Client: What is the target?

Consultant: It is a DUF86 domain-containing protein from Bacillales, or possibly one domain of it.

Target sequence: MYFVDLKRLETRLAYYEELLQEFSELNQGDIQNQQRSLERITHMLLEVMMDVGNQMIDGFIMRDPGSYDDIMDILVDEKVISKENGKSIKKLIPWRKELLQNYTELDASALYFAYKRECDALMQFPARVRTYIEQEMGPVSAFLPQKE

Client: And its site? I am starting from this 83-residue minibinder: QSPQMEEVYALLKGLARLSQGGTAREKEEYPKMARARAAELFAAALREQDAQGASEEERRQLELQIAHYRYMMEKLIRRVKAN

Computed backbone of the complex, before any changes:
């Protein structure tokens, strides 16, 4: 939709934060025994980020993306996320194909450590989105007919 | 979702595309038309809602949507002019 659905956006961010907590609780010494949880957590972390990114692009009238990589580039261009965090998250996007298509040959240890390496960017994402929304929604209230 | 507000959204997407590239004439003329047309559409949306007897909550939601689109329009026009 054209207006940002803030309730749905916050629900997505809260779910994303739950996934990050679950990722931090995975036992790296026993990844094989937790492989299905790892796969679901890592896959959904990416999907939620893409969904939030698309919601931001649509609601704040950003340029149209041509790919998942481009969603992150748009968020960097609009200063939602830093250039470093955009590069970091983009390293994880190829894992989407592995999770969706090559799942019978998935290297669970490689997947886990790939996400672990980019954990700082993953952890900063929800706060960066919330900050952007606060900054952009504040000026909108000045256009309301009964602003206090 | 009103047809008037859908048309305003299309105007906003036009400004976003123009900020990425366009002729000097387009960058001068389109924002003027977009601003004027949006003002007409906002007024029409409010009049139509009044004629239909909308609730106070429905009116408040439309006013919020209008305020959001006004803010985005001015932001995008500034972006078009900066290029």
């Amino acid at each position: 939709m054209y207006f940002v659905d803030l309730k749905r956006l916050e629900t997505r961010l809260a779910y994303y934060e739950e996934l990050l907590q679950e990722f931090s609780e995975l036992n790296q010494g026993d990844i094989q025994n937790q492989q299905r949880s790892l796969e679901r957590i890592t896959h959904m972390l990416l999907e939620v980020m893409m969904d939030v990114g698309n919601q931001m692009i649509d609601g704040f009238i950003m340029r149209d993306p041509g790919s998942y990589d481009d969603i992150m580039d748009i968020l960097v261009d609009e200063k939602v996320i830093s250039k470093e965090n955009g590069k970091s998250i983009k390293k994880l996007i190829p894992w989407r194909k592995e999770l969706l298509q090559n799942y019978t040959e998935l290297d669970a240890s490689a997947l886990y450590f790939a996400y672990k390496r980019e954990c700082d960017a993953l952890m900063q994402f929800p706060a960066r989105v919330r900050t952007y929304i606060e900054q952009e929604m504040g000026p909108v209230s000045a256009f309301l007919p009964q602003k206090e | 979702q009103s047809p008037q507000m859908e048309e305003v959204y299309a105007l906003l997407k036009g400004l976003a595309r123009l900020s990425q590239g366009g002729t000097a004439r387009e960058k001068e003329e389109y924002p003027k038309m977009a601003r004027a047309r949006a003002a007409e559409l906002f007024a029409a949306a409010l009049r139509e809602q009044d004629a239909q007897g909308a609730s106070e909550e429905e009116r408040r939601q439309l006013e919020l949507q209008i305020a959001h689109y006004r803010y985005m329009m001015e932001k995008l026009i500034r972006r078009v002019k900066a290029n």

Consultant: The binder's first and third helices cover the target's F60 and I61, with target Y2, F3, V140 and L144 nearby and the acidic D64, E78 and E136 around them. Every structure and effect here is computed rather than measured, with outcomes reflecting how a prediction rates the interface.

Client: What does Y69Q do? Y69, on the third helix, only grazes target Y2 and F3.

Consultant: The mutant ranks lower and has no reliable placement on the target. Such light contacts hardly explain that; the ring may help support the binder itself.

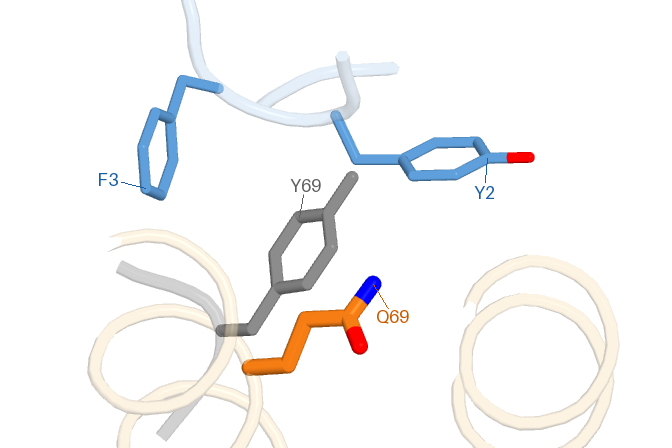
Y69Q beside target Y2 and F3, with the old side chain gray, the new one orange and target residues blue. In every panel, a dashed line is a polar contact in that particular model; only those that persist from model to model count as bonds in the text.

Client: How about A67Q+M72I, on the same helix? A67 skims target V140 and L144, while M72 rests on target F60 and I61.

Consultant: It is predicted to bind more weakly, with no dependable pose. Branched isoleucine may fit that patch less well than flexible methionine, though the pair isn't separated.

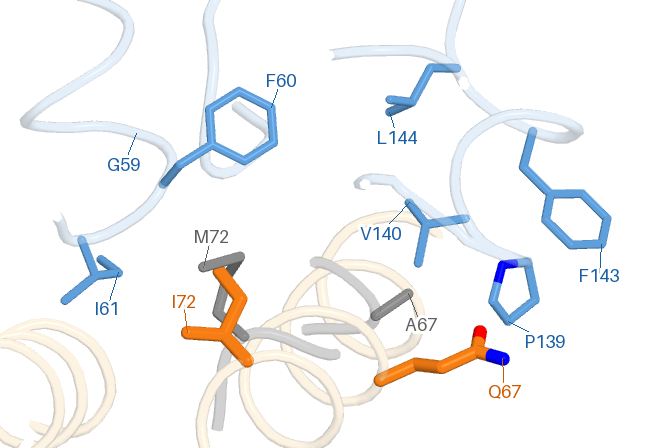
A67Q+M72I with target F60, I61, V140 and L144.

Client: And L12I+R70W? L12, on the first helix, lies against target I61; R70, on the third, has no lasting target contact.

Consultant: This ranks lower, and its position is uncertain. Either the altered branching at 12 or the bulky tryptophan could be responsible.

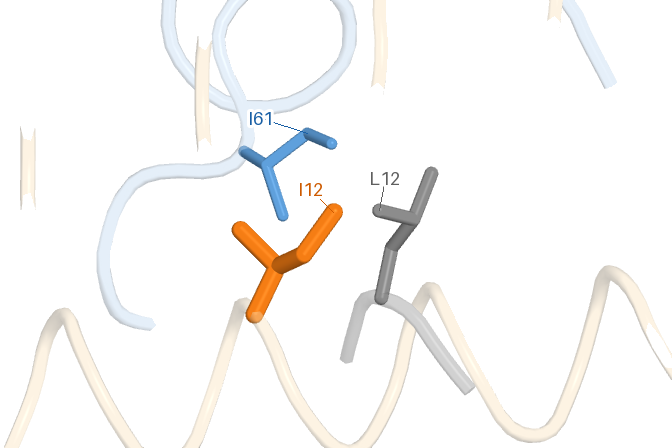
L12I next to target I61.

Client: K13, on the first helix, forms a salt bridge with target D64. What happens with K13L?

Consultant: Predicted binding is much weaker, and no clear pose emerges. Leucine cannot pair with aspartate, so the starting design probably leans on that bridge.

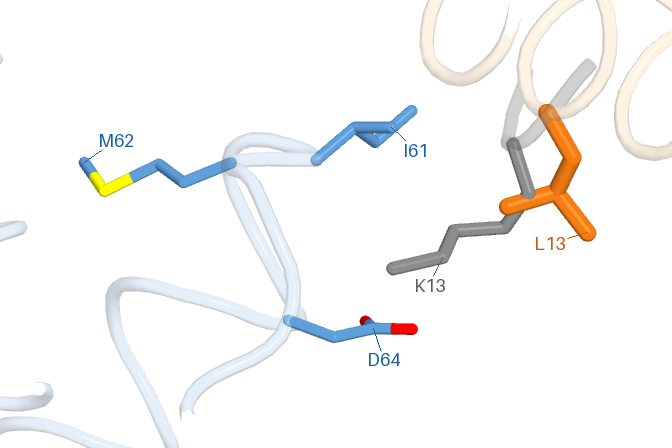
K13L near target I61, M62 and D64.

Client: What about Q1E+E63D+K75M? Q1, at the binder's tip, touches target M1 and Y2. On the third helix, E63 brushes target L144 and P145, and K75 pairs with target E136.

Consultant: The mutant ranks far lower, without a trustworthy pose. Losing K75's charge is a plausible cause, but the other mutations may contribute.

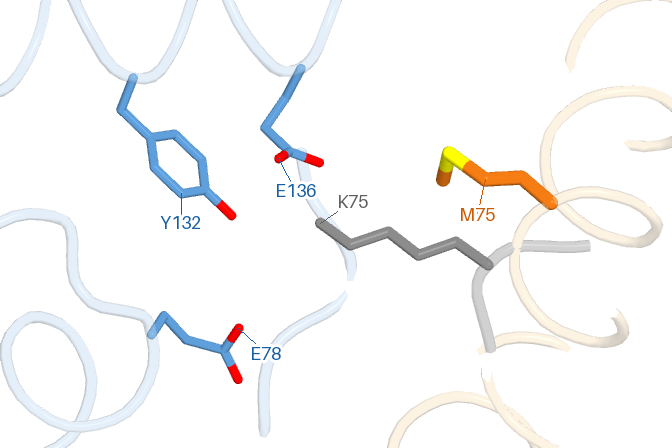
K75M among target E78, Y132 and E136.

Client: And L64W+A67V? The binder's L64 sits against target L144, and A67 is just within reach of target V140 and L144.

Consultant: It is predicted to bind more weakly, and the placement is unresolved. Two larger side chains on one helix face may crowd the target.

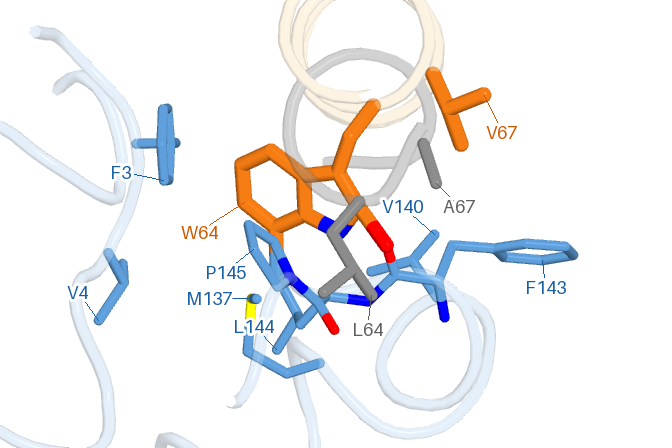
L64W+A67V facing target F3, V140, F143 and L144.

Client: How does E63I+Y69R fare? E63 lightly meets target L144 and P145, as Y69 does target Y2 and F3.

Consultant: It ranks lower, with no reliable pose. The old contacts explain little, although this is another setback in which Y69 is replaced.

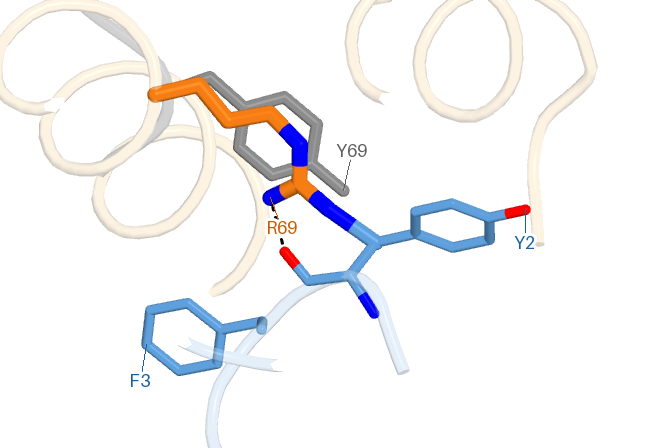
Y69R beside target Y2 and F3.

Client: What if L12Y replaces the leucine resting on target I61?

Consultant: That is predicted to bind much more weakly, with no settled arrangement. Tyrosine is probably too large or polar for a spot that suits leucine.

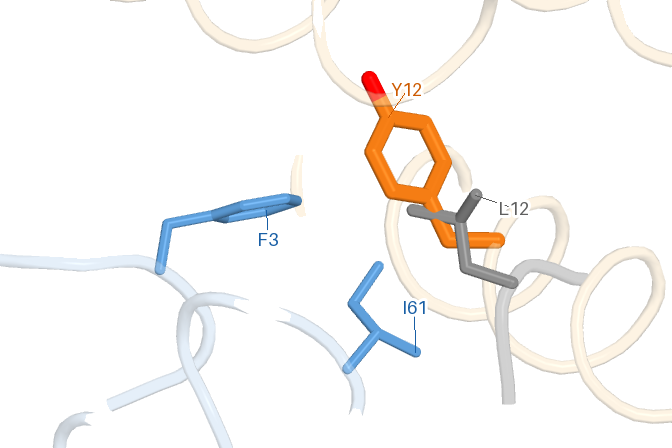
L12Y with target F3 and I61.

Client: And K13E+Y71R? K13 bridges to target D64. Y71, on the third helix, hydrogen-bonds to target E136 and lies against it, P139 and V140.

Consultant: This ranks far lower and lacks a credible pose. Glutamate may repel target D64, and arginine gives up the ring's flat surface; either could hurt.

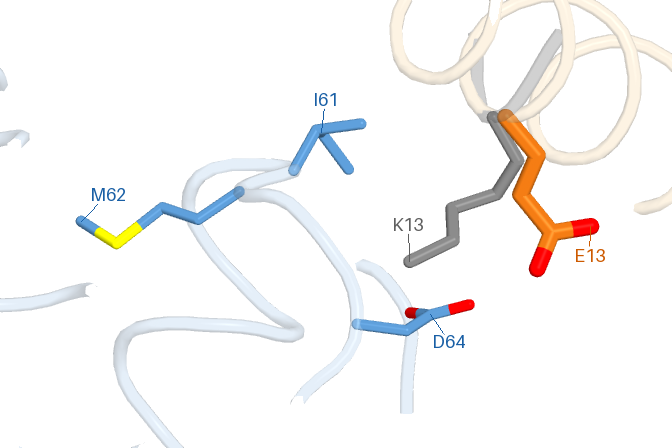
K13E, laid onto the earlier design's pose, near target I61, M62 and D64.

Client: What about K13Y+A67K+Y69F? K13 has its bridge to target D64, A67 grazes target V140 and L144, and Y69 grazes target Y2 and F3.

Consultant: It is predicted to bind far more weakly, with its placement in doubt. The missing bridge fits the other K13 mutants, though three changes share the blame.

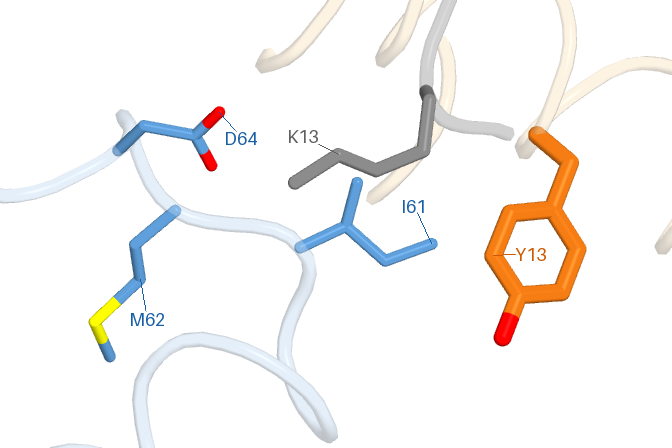
K13Y near target I61, M62 and D64.

Client: H68, on the third helix, contacts target F3 and F60 and hydrogen-bonds to the backbone of target G59. What does H68F do?

Consultant: It is predicted to bind more tightly and becomes the incumbent, the best design so far. F68 loses the hydrogen bond but reaches target F3, V4, F60, M137 and V140, a nonpolar pocket that likely prefers a nonpolar ring. The binder's Y9 also gains a hydrogen bond to target D58's backbone, and its Q65 meets target F3.

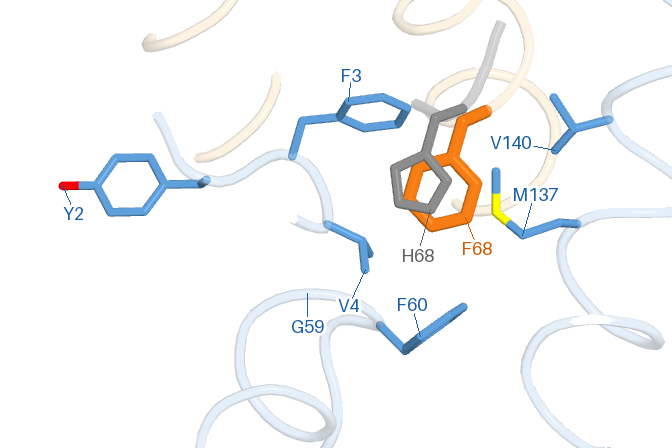
H68F amid target F3, V4, G59, F60, M137 and V140.

Client: On that incumbent, what of Q1S+Y9K+L64M? Q1 touches target M1, and L64 target F3 and L144. Y9, on the first helix, lies on target Y2 and I61 and bonds to target D58's backbone.

Consultant: It ranks about level, so the incumbent stays. K9 forms a salt bridge with target D58 and still touches I61, but S1 loses contact and M64 only skims the target. Gains and losses may cancel.

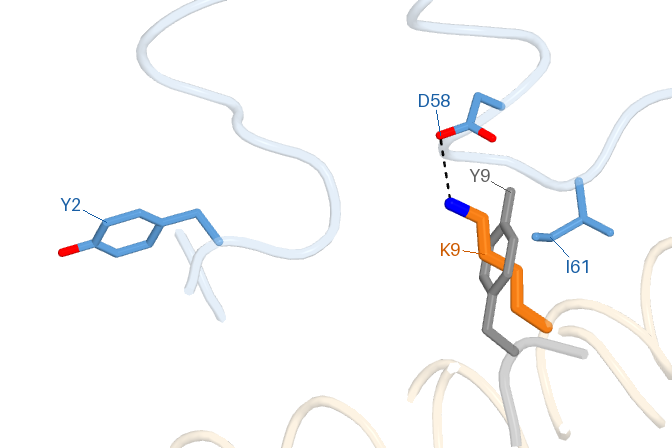
Y9K with target Y2, D58 and I61.

Client: And A16Q+R25Q? A16, on the first helix, hardly reaches target I61; R25, on the second, makes no regular target contact.

Consultant: This is predicted to bind much more tightly, and both mutations carry forward. Q16 extends along target I61, M62 and R63, while Q25 stays off the interface. The longer side chain at 16 is the likelier cause, though it isn't tested alone.

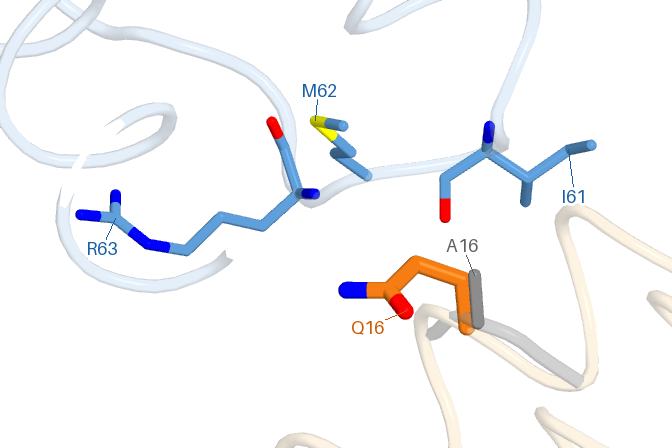
A16Q alongside target I61, M62 and R63.

Client: What does A67Q do by itself now, where alanine skims target V140 and L144?

Consultant: Its rank is essentially unchanged, and it isn't kept. Q67 only brushes target V140, so this position seems peripheral. That points toward M72I in the earlier pair, although the background differs.

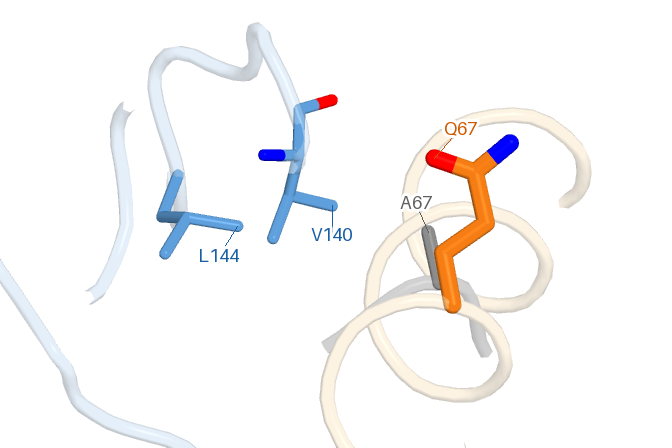
A67Q near target V140 and L144.

Client: How about E6V+Y9K+D50A? E6, on the first helix, touches target Y2. Y9 contacts target Y2, I61 and D58's backbone, and D50, on the second helix, has no steady target partner.

Consultant: It ranks higher and becomes the incumbent. K9 bridges to target D58 and lies against I61; V6 and A50 make no lasting contact. The binder's Q61 gains target Y2, while K13 loses its bridge to target D64, evidently dispensable by now. The new bridge and two fewer acids may suit this acidic site, but Y9K's earlier combination was neutral, so credit is uncertain.

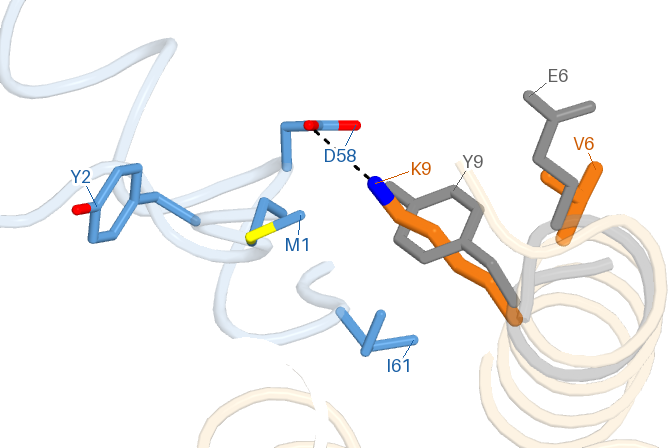
Y9K and E6V with target M1, Y2, D58 and I61.

Client: And Q16S+Q65S+Y71R? Q16 now hydrogen-bonds to target I61's backbone and lies along target M62 and R63. Q65 touches target F3, and Y71 holds target E136 and V140.

Consultant: The mutant is predicted to bind much more weakly. Both serines barely reach their partners. R71 forms a salt bridge and a backbone hydrogen bond with target E136 but leaves V140. The pose shifts, restoring K13's bridge and moving the binder's R60 and L64 toward target A142 and F143. The new charge pairs apparently cannot replace the lost packing.

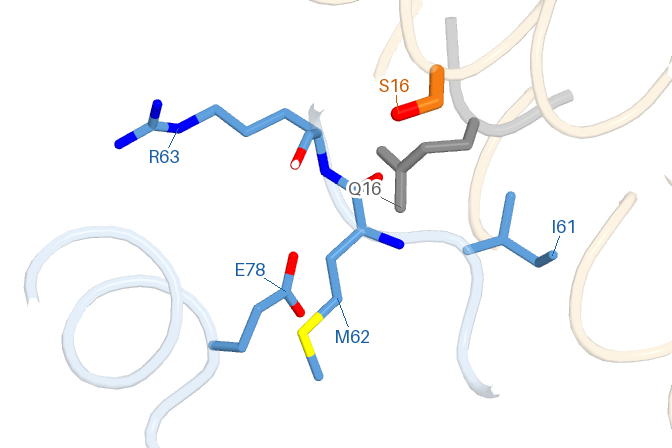
Q16S near target I61, M62, R63 and E78.

Client: What about K9E+R60Q+F68K? K9 pairs with target D58, and F68 fills the nonpolar pocket. R60, on the third helix, bonds to target P145's backbone and rests on target Q146 and K147.

Consultant: It ranks far lower, and no convincing pose remains. An acid facing target D58 and a charge in the pocket are both likely costly, and glutamine shortens the reach at 60. Their shares are unknown.

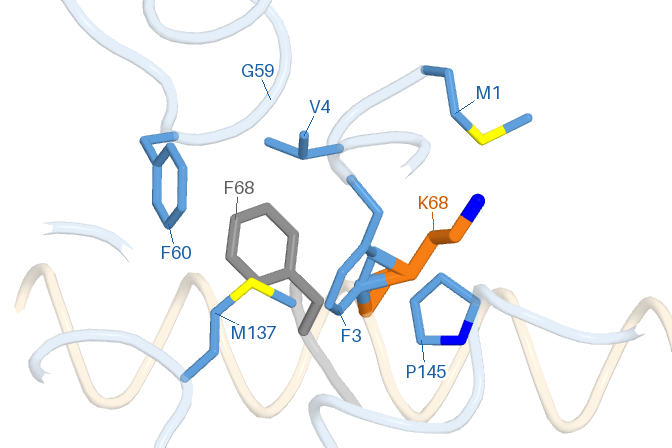
F68K among target F3, V4, F60 and M137.

Client: And K13Q+E63Q+L64S? K13 now just brushes target D58 and I61, while E63 and L64 both lie against target L144.

Consultant: Predicted binding is weaker. Q13 grazes target I61, Q63 loses contact, and S64 meets target F143 instead. The binder's Q61 gains target P145, but R60 loses target P145 and K147, and F68 loses target V140. Releasing target L144 may loosen this end of the helix.

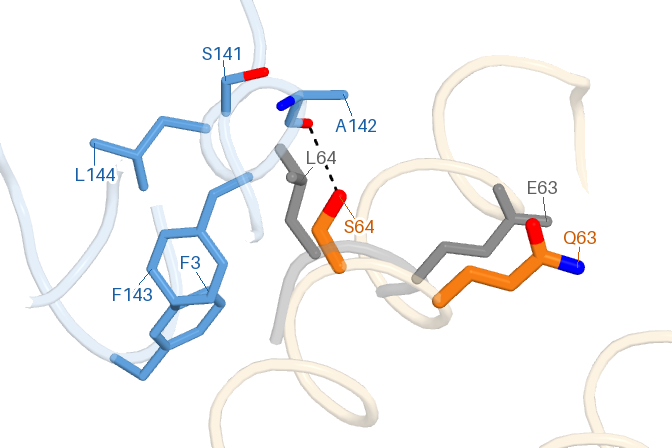
L64S and E63Q near target F3, F143 and L144.

Client: What does Y69R do alone, with Y69 only grazing target F3?

Consultant: It ranks much lower. R69 actually sits closer against target F3, yet the binder's R60 loses target K147 and its Q61 loses target Y2. As with Y69Q, the effect may be indirect, through the binder's own packing.

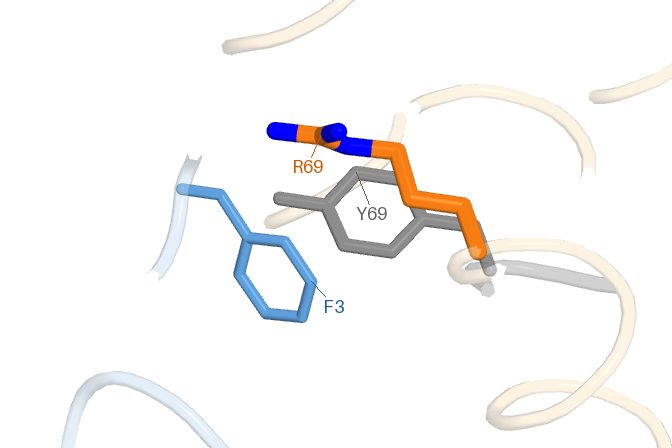
Y69R next to target F3.

Client: Which design is best overall?

Consultant: The one carrying E6V+Y9K+A16Q+R25Q+D50A+H68F. It ranks far above the start and has a confidently predicted interface.

Final sequence: QSPQMVEVKALLKGLQRLSQGGTAQEKEEYPKMARARAAELFAAALREQAAQGASEEERRQLELQIAFYRYMMEKLIRRVKAN

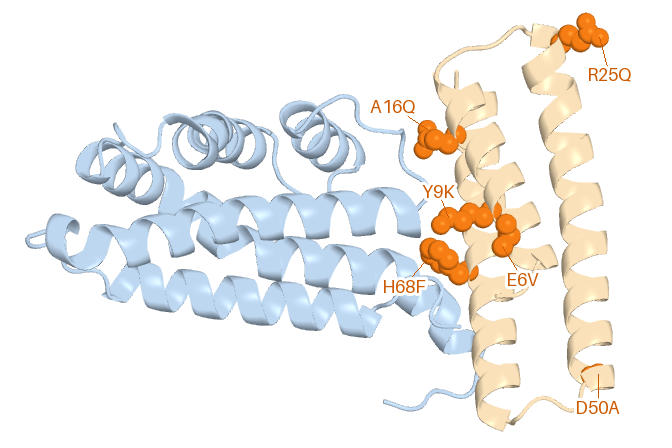
The final complex, with the target pale blue, the binder pale orange and side chains that differ from the start as orange spheres.

Client: So what does this target want from a binder?

Consultant: The predictions favor a nonpolar center: phenylalanine at binder position 68 in the pocket of target F3, F60, M137 and V140, with binder L12, M72 and L76 around target I61, and binder L64 on target L144. They also favor glutamine at 16, reaching target I61's backbone, and tyrosine at 71 against target E136 and V140.

Around the rim, the favored design sets binder K9, K75 and R79 against target D58, E136 and E78, and binder R60 against the target's tail. Several of these preferences rest on combined mutations, and L76 and R79 are never varied.

The predictions argue against tyrosine at 12, replacing Y69, or removing K13 while it bridges to target D64. Less directly, they disfavor a charge at 68, acids facing the target's acids, and small serines at 16 or 64.